Engineer: The target is LYR motif-containing protein 2 from Bdelloidea, possibly one domain of it: MNQLSLKHFIVRSQVVALYRDIMRTLLKIDDQDYRKEMREWARTEFNRCRKLTDLGEIRTQVALGRRHLNELKLTMQMAS

The starting binder is a nanobody: QVQLVESGGGSVQAGGSLRLSCAASGYSASSYTTGWFRQAPGKEREGVAALNGVLGKTYYADSVKGRFTVSLDNAKNTVYLQMNSLKPEDTALYYCAAIDFPPWKPLDPSEYDYWGQGTQVTVSA

Predicted starting complex, target first:
Amino acid sequence: MNQLSLKHFIVRSQVVALYRDIMRTLLKIDDQDYRKEMREWARTEFNRCRKLTDLGEIRTQVALGRRHLNELKLTMQMAS
Amino acid sequence: QVQLVESGGGSVQAGGSLRLSCAASGYSASSYTTGWFRQAPGKEREGVAALNGVLGKTYYADSVKGRFTVSLDNAKNTVYLQMNSLKPEDTALYYCAAIDFPPWKPLDPSEYDYWGQGTQVTVSA
């Protein structure tokens, strides 16, 4: 395995971990319609990110996704 | 640089139609949620319609359901608001707005990060 293949493996593992964290957070949403919409949105974005081949773009999407997750958690706290 | 530019406003008689355009640049409208808002003089800004570009899902205020349609043209990166059966109470300054995350309340202006400058719609009796 070359170094570029290892870096791609590591970054793709971060995408999967982020997706898992998002889906776990969505289970806590009481609003069933919003939970369903967010689940569909997250799956669509995850599948799009899996198709990316540029390492820089993948890293950018992981960072953006973590920001969105934090914003979602804050919104859930304010709604409770 | 996220930018939104509205166009298509104007004057029309009651019962007429207009189509507003929200030309997006610096982002893909198919990856954002776009909302249409309006503000009449002396009133607060209110949500009219919204489109989740990722899922294709649409939302409408009760006052415009059946008369207004929001749509996306991916090739032009432009979101449209087709306004039919216009009434004098539809007279307002219309804004498009965008956010890169599905809003909890798609017709709530506080949910949106990026805003256009507005286009005037005037409906005569």
């Amino acid at each position: 395995m070359n170094q570029l293949s290892l870096k791609h493996f590591i970054v793709r593992s971060q995408v999967v971990a982020l997706y898992r964290d998002i889906m776990r957070t969505l289970l806590k949403i009481d609003d069933q319609d919003y939970r369903k919409e967010m689940r569909e949105w997250a799956r669509t974005e995850f599948n799009r990110c899996r198709k990316l081949t540029d390492l820089g773009e993948i890293r950018t999407q992981v960072a953006l996704g973590r920001r969105h997750l934090n914003e979602l958690k804050l919104t859930m706290q304010m709604a409770s | 640089q996220v930018q939104l530019v509205e166009s298509g406003g104007g004057s029309v008689q009651a019962g007429g139609s207009l189509r507003l355009s929200c030309a997006a640049s610096g982002y893909s409208a198919s990856s954002y949620t776009t909302g249409w808002f309006r503000q009449a003089p002396g009133k607060e800004r209110e949500g009219v319609a919204a489109l989740n570009g990722v899922l294709g899902k649409t939302y409408y205020a009760d006052s415009v359901k059946g008369r207004f349609t929001v749509s996306l043209d991916n090739a032009k990166n432009t979101v449209y608001l087709q306004m039919n059966s216009l009434k004098p109470e539809d007279t307002a300054l219309y804004y498009c707005a965008a956010i890169d995350f599905p809003p909890w309340k798609p017709l709530d202006p506080s949910e949106y990060d990026y805003w256009g400058q507005g286009t005037q719609v005037t409906v005569s009796a």

Where do they meet?

Analyst: On a mostly helical site. With each chain numbered sequentially, the binder's CDR2 loop sets Val54 and Leu55 against target Trp41, while its Asn52, Lys57 and Tyr59 make polar contacts with target Glu37. In CDR3, Asp100 hydrogen-bonds to target His68, Phe101 and Pro102 cover target Met38 and Trp41, and Trp104 lies against target Tyr34. All structures and binding outcomes here are computed, not measured in a lab.

Engineer: Each trial modifies the best binder so far, the incumbent. Is p.Leu55Met stronger, weaker or no different?

Analyst: Weaker, by prediction. Leu55 rests on target Glu40 and Trp41, and with methionine no reliable pose emerges. A flexible, unbranched chain may fit that surface less well.

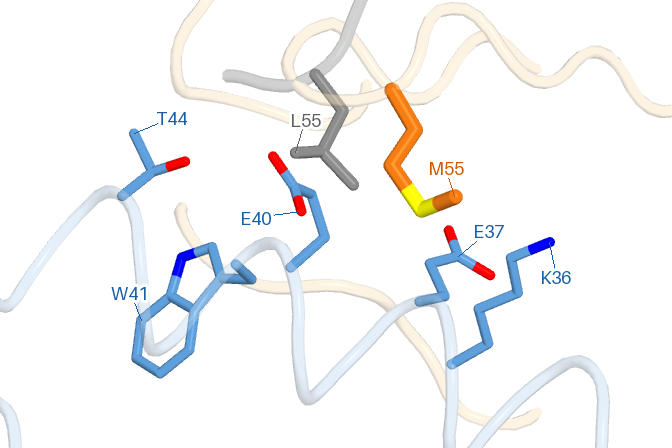
Position 55 in p.Leu55Met, with the old side chain gray, the new one orange and target residues, including Glu40 and Trp41, blue. In every panel, a dashed line is a polar contact in that particular model; only those that persist from model to model count as bonds in the text.

Engineer: How do p.Leu55Phe, p.Pro102Ser and p.Pro103Gly together alter binding?

Analyst: They erode predicted binding severely. Pro102 nestles against target Met38 and Trp41, and its backbone hydrogen-bonds to target Tyr34, which Pro103 only grazes. Losing both prolines may loosen CDR3, but the new contacts are uncertain, and the larger ring at 55 could also matter.

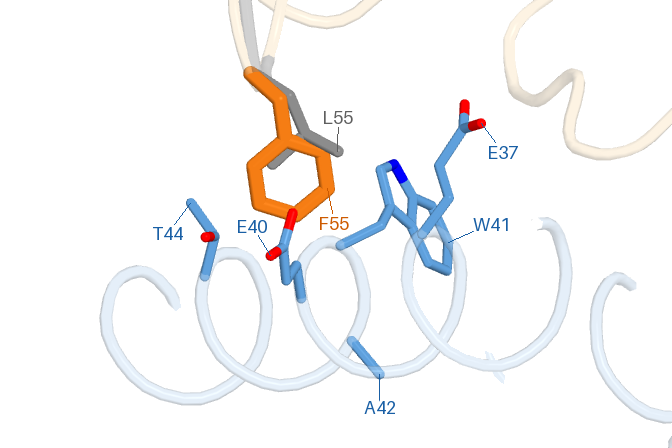
The p.Leu55Phe change laid onto the incumbent's pose, near target Glu40 and Trp41.

Engineer: Do p.Val54Ile, p.Pro103Ala and p.Trp104Tyr leave binding intact?

Analyst: No, they are predicted to impair it. Val54 touches target Trp41 and Thr44, while Trp104 spans target Ile29, Tyr34, Thr75 and Met76 and hydrogen-bonds to Asp31. The variant cannot be placed reliably, so no single change takes the blame.

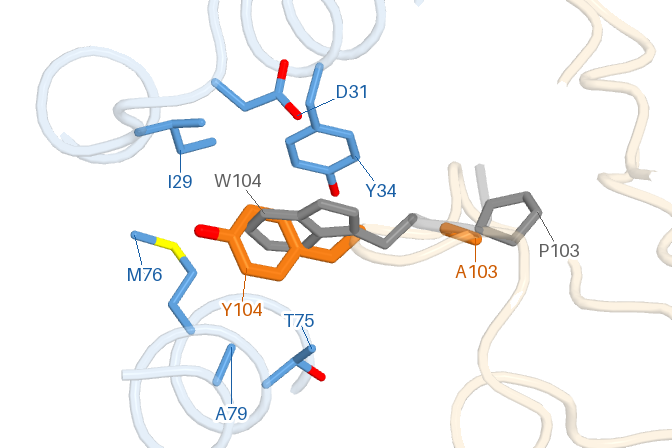
The p.Trp104Tyr and p.Pro103Ala changes, with target Ile29, Tyr34 and Thr75.

Engineer: What is the expected outcome of p.Asn52Leu, p.Asp100Gly and p.Pro102Val?

Analyst: Probably much diminished binding. Leucine and glycine cannot reproduce the side-chain hydrogen bonds from Asn52 to target Glu37 and from Asp100 to target His68, and valine lacks proline's ring. Any of these could matter, and no dependable pose separates them.

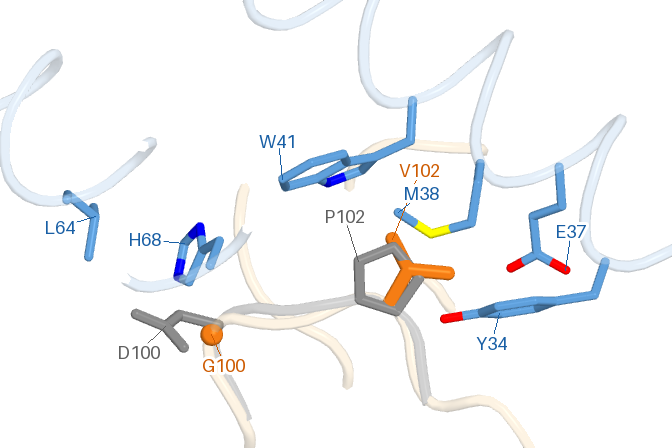
The p.Pro102Val and p.Asp100Gly changes laid onto the incumbent's pose, near target Trp41 and His68.

Engineer: Stronger, weaker or unchanged: where do p.Asp100Leu, p.Pro102Ile and p.Trp104Phe fall?

Analyst: Far weaker, as modelled. The binder gives up the groups that hydrogen-bond to target His68 and Asp31, along with the proline on target Met38. Its placement is unresolved, and hydrophobic replacements apparently do not compensate.

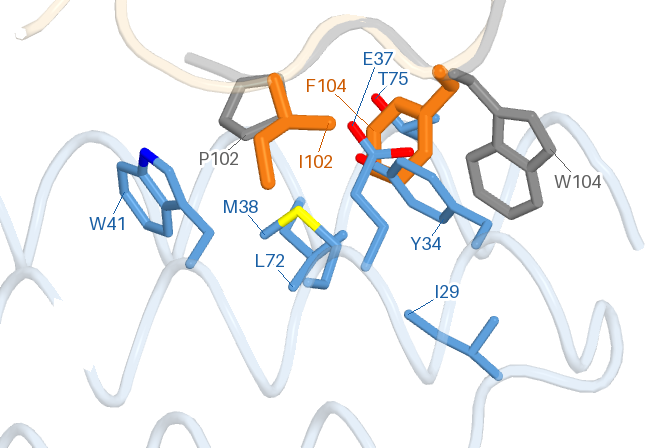
The p.Trp104Phe and p.Pro102Ile changes laid onto the incumbent's pose, near target Tyr34 and Met38.

Engineer: What does p.Leu55Val do to binding?

Analyst: It boosts predicted binding, and this becomes the incumbent. Valine keeps leucine's contacts with target Glu40 and Trp41. Binder Lys57 and Tyr59 now press against target Glu37, and binder Trp104 reaches target Leu72. The shorter side chain may let its neighbours settle closer.

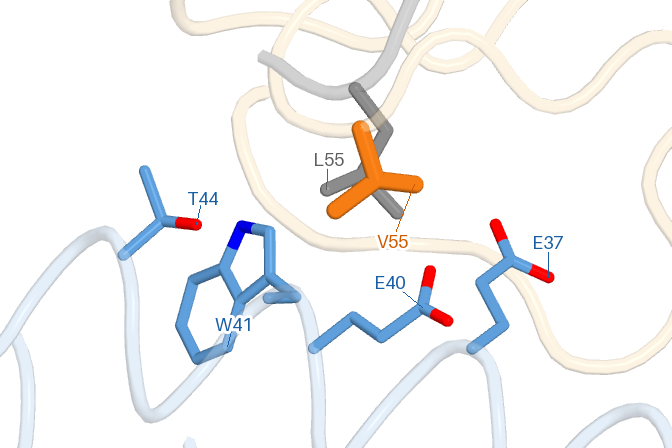
The p.Leu55Val change, with target Glu37, Glu40 and Trp41.

Engineer: Does binding hold with p.Asn52Tyr, p.Tyr59Lys and p.Pro102Ile?

Analyst: No, it is predicted to suffer greatly. Asn52 and Tyr59 both hydrogen-bond to target Glu37, and Pro102 sits on target Met38 and Trp41. Lysine could in principle pair with the glutamate, but there is no trustworthy pose to show it.

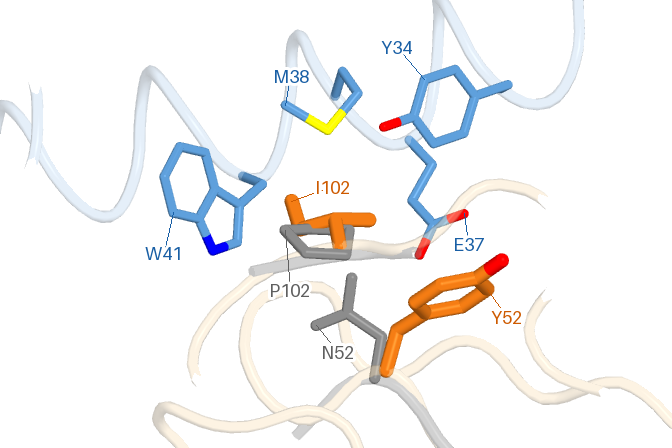
The p.Pro102Ile and p.Asn52Tyr changes laid onto the incumbent's pose, near target Glu37 and Met38.

Engineer: What should I expect from p.Asn52Ile, p.Phe101Tyr and p.Pro102Phe?

Analyst: Probably a large loss of binding. Phe101 lies among target Met38, Trp41, His68 and Leu72. An added hydroxyl and a bulky neighbour may crowd that patch, while Ile52 cannot keep the hydrogen bond to target Glu37. The new arrangement remains uncertain.

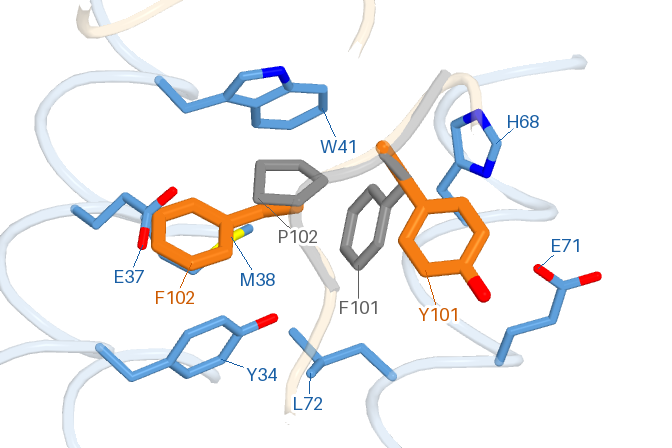
The p.Phe101Tyr and p.Pro102Phe changes laid onto the incumbent's pose, near target Met38, Trp41 and His68.

Engineer: How would you class p.Lys57Tyr, p.Asp100Glu and p.Phe101Tyr?

Analyst: As a far weaker predicted binder. Tyr57 keeps lysine's contact with target Glu37 and adds a hydrogen bond to Glu40. Glu100 still bonds to target His68 and gains a salt bridge to Arg67. Tyr101 hydrogen-bonds to target Glu71 but leaves Met38 and Leu72. The new polar contacts may not repay the cost of stripping water from those groups.

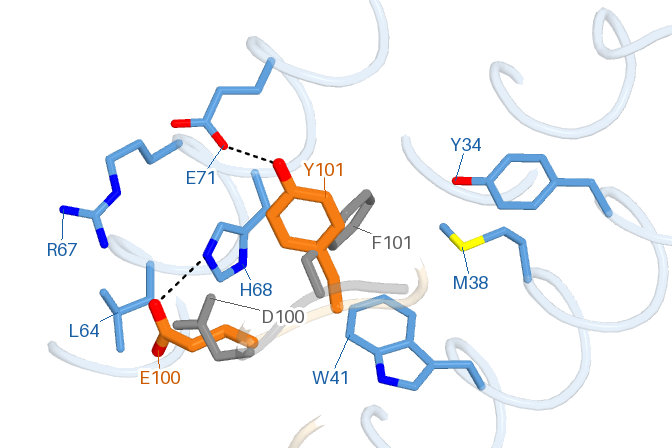
The p.Phe101Tyr and p.Asp100Glu changes, with target Arg67, His68 and Glu71.

Engineer: How does binding respond to p.Pro102Thr, p.Pro103Trp and p.Trp104Leu?

Analyst: It erodes sharply in the prediction. This stretch of CDR3 covers target Tyr34, Met38 and Trp41 and extends to Thr75 and Met76. Replacing all three residues may reshape the loop, though no credible pose shows how.

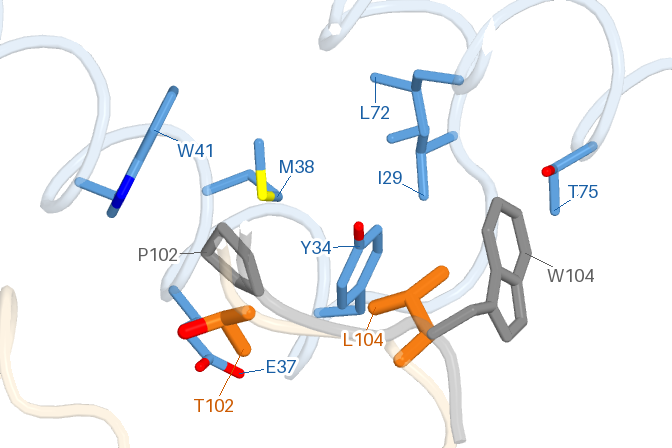
The p.Trp104Leu and p.Pro102Thr changes laid onto the incumbent's pose, near target Tyr34, Met38 and Thr75.

Engineer: Is binding preserved with p.Tyr59His, p.Phe101Leu and p.Pro103Arg?

Analyst: Yes, and it is predicted to improve, so all three carry forward. His59 keeps the hydrogen bond to target Glu37. Leu101 retains target Trp41, His68 and Leu72, trading Met38 for Glu71. Arg103 brushes target Tyr34, as proline does, plus Glu71 and Thr75. Elsewhere, binder Val54 gains target Glu45, binder Asp100 presses on target His68 but nears the like-charged Glu71, and binder Trp104 loses target Leu72, Thr75 and Met76. This trial alone cannot assign the credit.

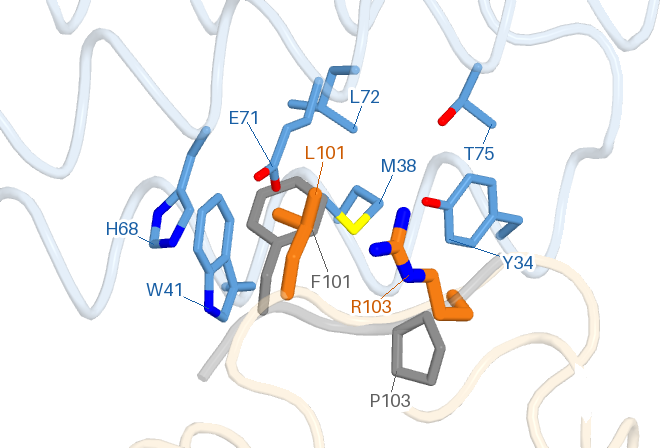
The p.Phe101Leu and p.Pro103Arg changes, with target Tyr34, Trp41 and Glu71.

Engineer: What is the likely result of p.Asn52Tyr, p.Val54Ile and p.Pro102Ser?

Analyst: Greatly diminished binding is expected. Asn52 bonds to target Glu37, while Val54 and Pro102 both touch target Trp41. Extra bulk in CDR2 or a looser CDR3 could be responsible, but the variant has no reliable placement.

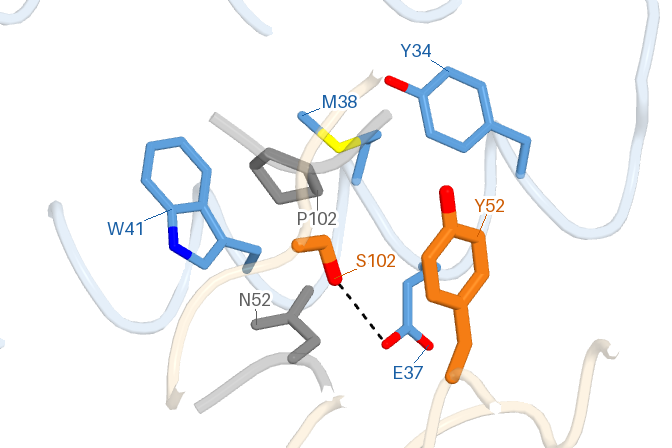
The p.Pro102Ser and p.Asn52Tyr changes, with target Glu37, Met38 and Trp41.

Engineer: Is the reversion p.Val55Leu stronger, weaker or the same?

Analyst: Weaker, by prediction. Both side chains touch target Glu40 and Trp41, so the contacts do not explain it. Still, valine is now preferred to leucine in two backgrounds.

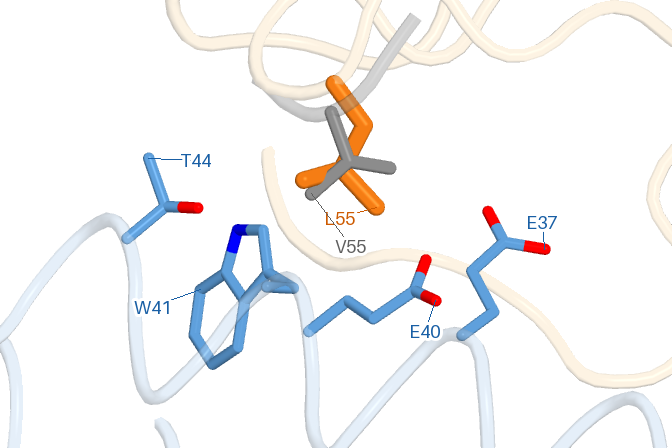
The p.Val55Leu change, with target Glu40 and Trp41.

Engineer: Briefly, how does p.Pro102Leu affect binding?

Analyst: It erodes modelled binding severely. With leucine, no dependable pose replaces the proline's fit against target Tyr34, Met38 and Trp41. This isolates position 102. Since leucine is also hydrophobic, proline's compact shape or backbone restraint is probably what matters.

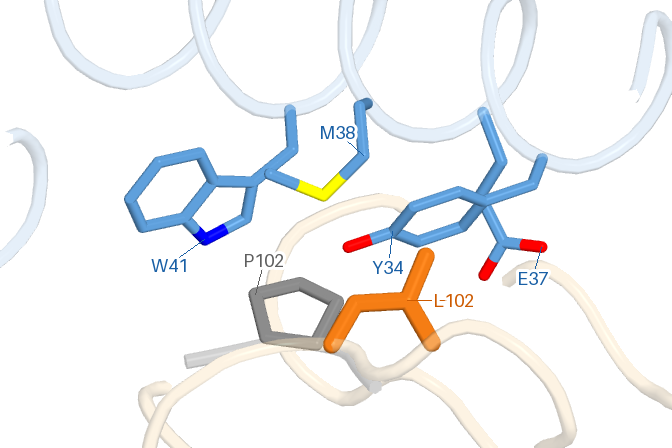
The p.Pro102Leu change, with target Tyr34, Met38 and Trp41.

Engineer: Does p.Arg103Pro leave binding intact?

Analyst: No, it greatly impairs predicted binding. Proline grazes only target Tyr34, losing arginine's light touches on Glu71 and Thr75, although binder Trp104 regains target Thr75 and Met76. Arg103 therefore matters here more than its contacts suggest. Its positive charge may offset the closeness of binder Asp100 to target Glu71.

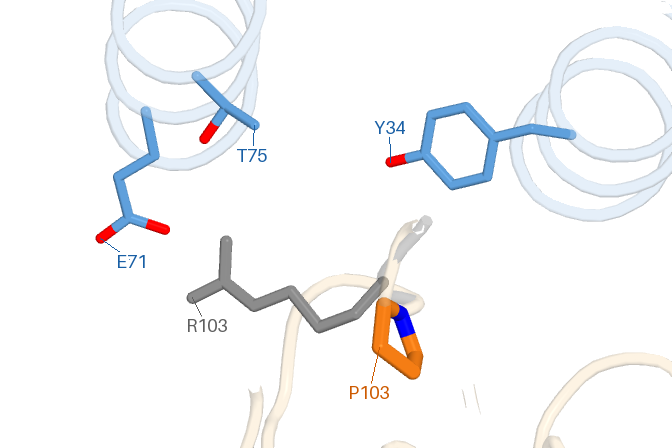
The p.Arg103Pro change, with target Tyr34, Glu71 and Thr75.

Engineer: What is the expected outcome of p.Trp104Tyr?

Analyst: Probably about unchanged binding, so the incumbent stays. Trp104 by now lies against target Asp31, Tyr34 and Ala79. Tyrosine loses the alanine contact, keeps the others and hydrogen-bonds to the aspartate, so the larger ring seems dispensable.

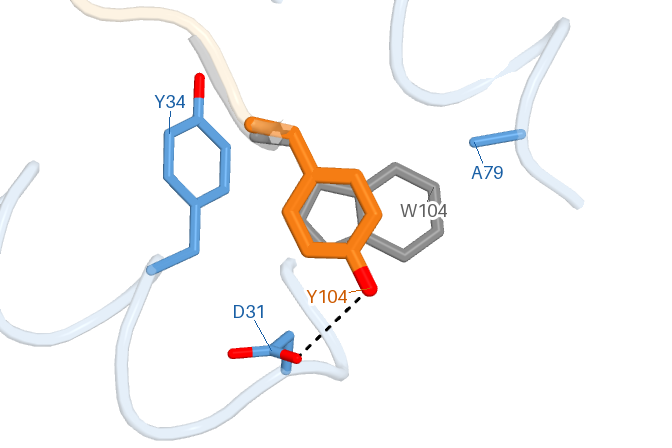
The p.Trp104Tyr change, with target Asp31, Tyr34 and Ala79.

Engineer: Sort the combination p.Val55Ile, p.Trp104Lys and p.Asp108Arg: stronger, weaker or unchanged?

Analyst: Stronger, as predicted, and it becomes the incumbent. Ile55 keeps target Glu40 and Trp41 and adds Glu37. Lys104 stays on target Asp31 and Tyr34 but loses Ala79. Neither residue at binder position 108 makes a lasting contact. Added positive charge may suit this acidic site, and isoleucine keeps valine's branching next to the backbone, but the contributions cannot be separated.

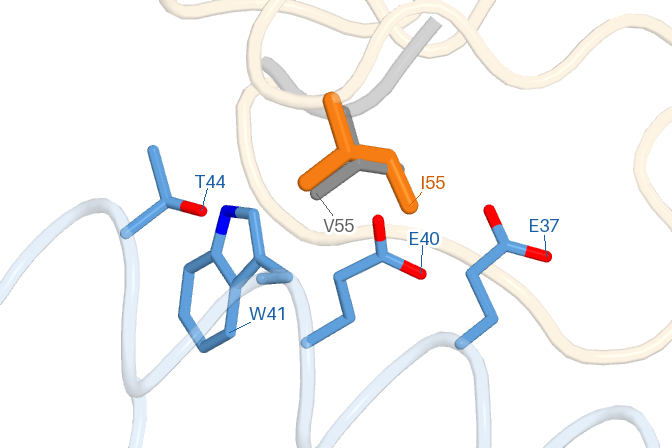
The p.Val55Ile change, with target Glu37, Glu40 and Trp41.

Engineer: How does p.Val54Ile alter binding?

Analyst: It erodes predicted binding. Both residues meet target Trp41, Thr44 and Glu45, so the contacts offer no explanation. There may simply be too little room for another carbon.

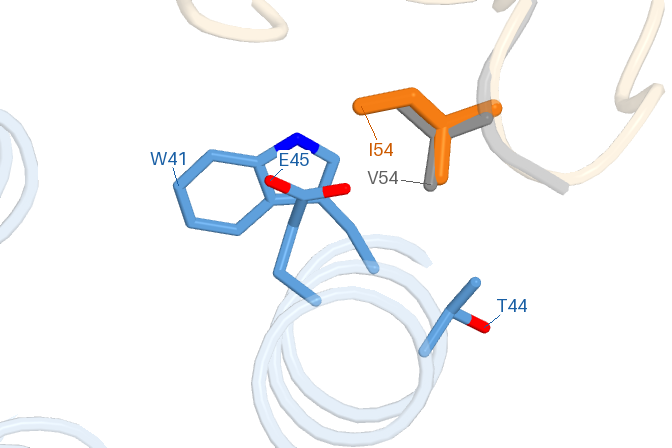
The p.Val54Ile change, with target Trp41, Thr44 and Glu45.

Engineer: Does binding hold with p.Ile55Tyr, p.Asp100Phe and p.Lys104Arg?

Analyst: No, it is predicted to fall steeply. In the incumbent, Asp100 forms a salt bridge with target Arg67 and a hydrogen bond with His68, which phenylalanine cannot supply. Tyrosine may be too large at 55, while arginine keeps the charge at 104. Without a reliable pose, the cause stays open.

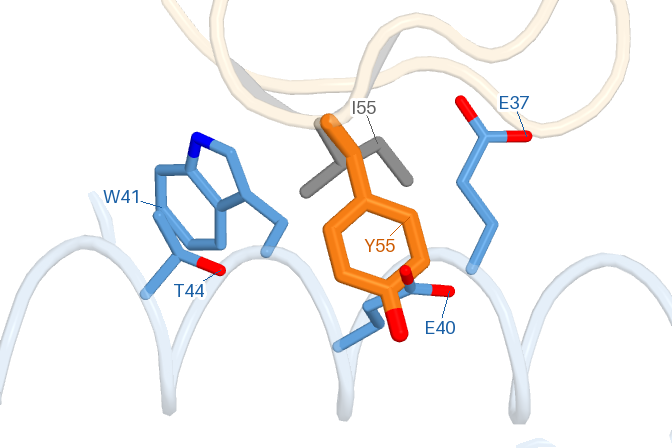
The p.Ile55Tyr change laid onto the incumbent's pose, near target Glu40 and Trp41.

Engineer: Which design is best overall?

Analyst: The one carrying p.Leu55Ile, p.Tyr59His, p.Phe101Leu, p.Pro103Arg, p.Trp104Lys and p.Asp108Arg. Its interface is confidently modelled, and its predicted binding is far better than the starting design's: QVQLVESGGGSVQAGGSLRLSCAASGYSASSYTTGWFRQAPGKEREGVAALNGVIGKTHYADSVKGRFTVSLDNAKNTVYLQMNSLKPEDTALYYCAAIDLPRKKPLRPSEYDYWGQGTQVTVSA

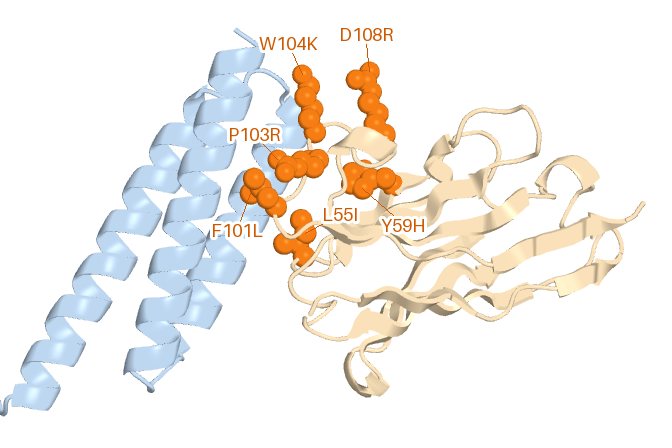
The final complex, with the target pale blue, the binder pale orange and side chains that differ from the start as orange spheres.

Engineer: What does this target want from a binder?

Analyst: The predictions favor compact hydrophobic side chains around target Trp41: valine at binder position 54, valine or isoleucine at 55, and proline at 102. Leucine fits at 101, though it is never tested alone.

Around that core, the favored designs keep binder Asn52 and His59 hydrogen-bonded to target Glu37, with binder Lys57 alongside, and binder Asp100 facing target Arg67 and His68. Positive charge in CDR3 appears helpful, with direct support for Arg103 and only shared support for Lys104 and Arg108.

The predictions argue against replacing Pro102, returning Arg103 to proline, enlarging Val54 to isoleucine, or putting leucine or methionine at 55. Aromatic rings at 55, tyrosine at 101 and replacements for Asn52 or Asp100 also warrant caution, although that evidence comes only from combined changes.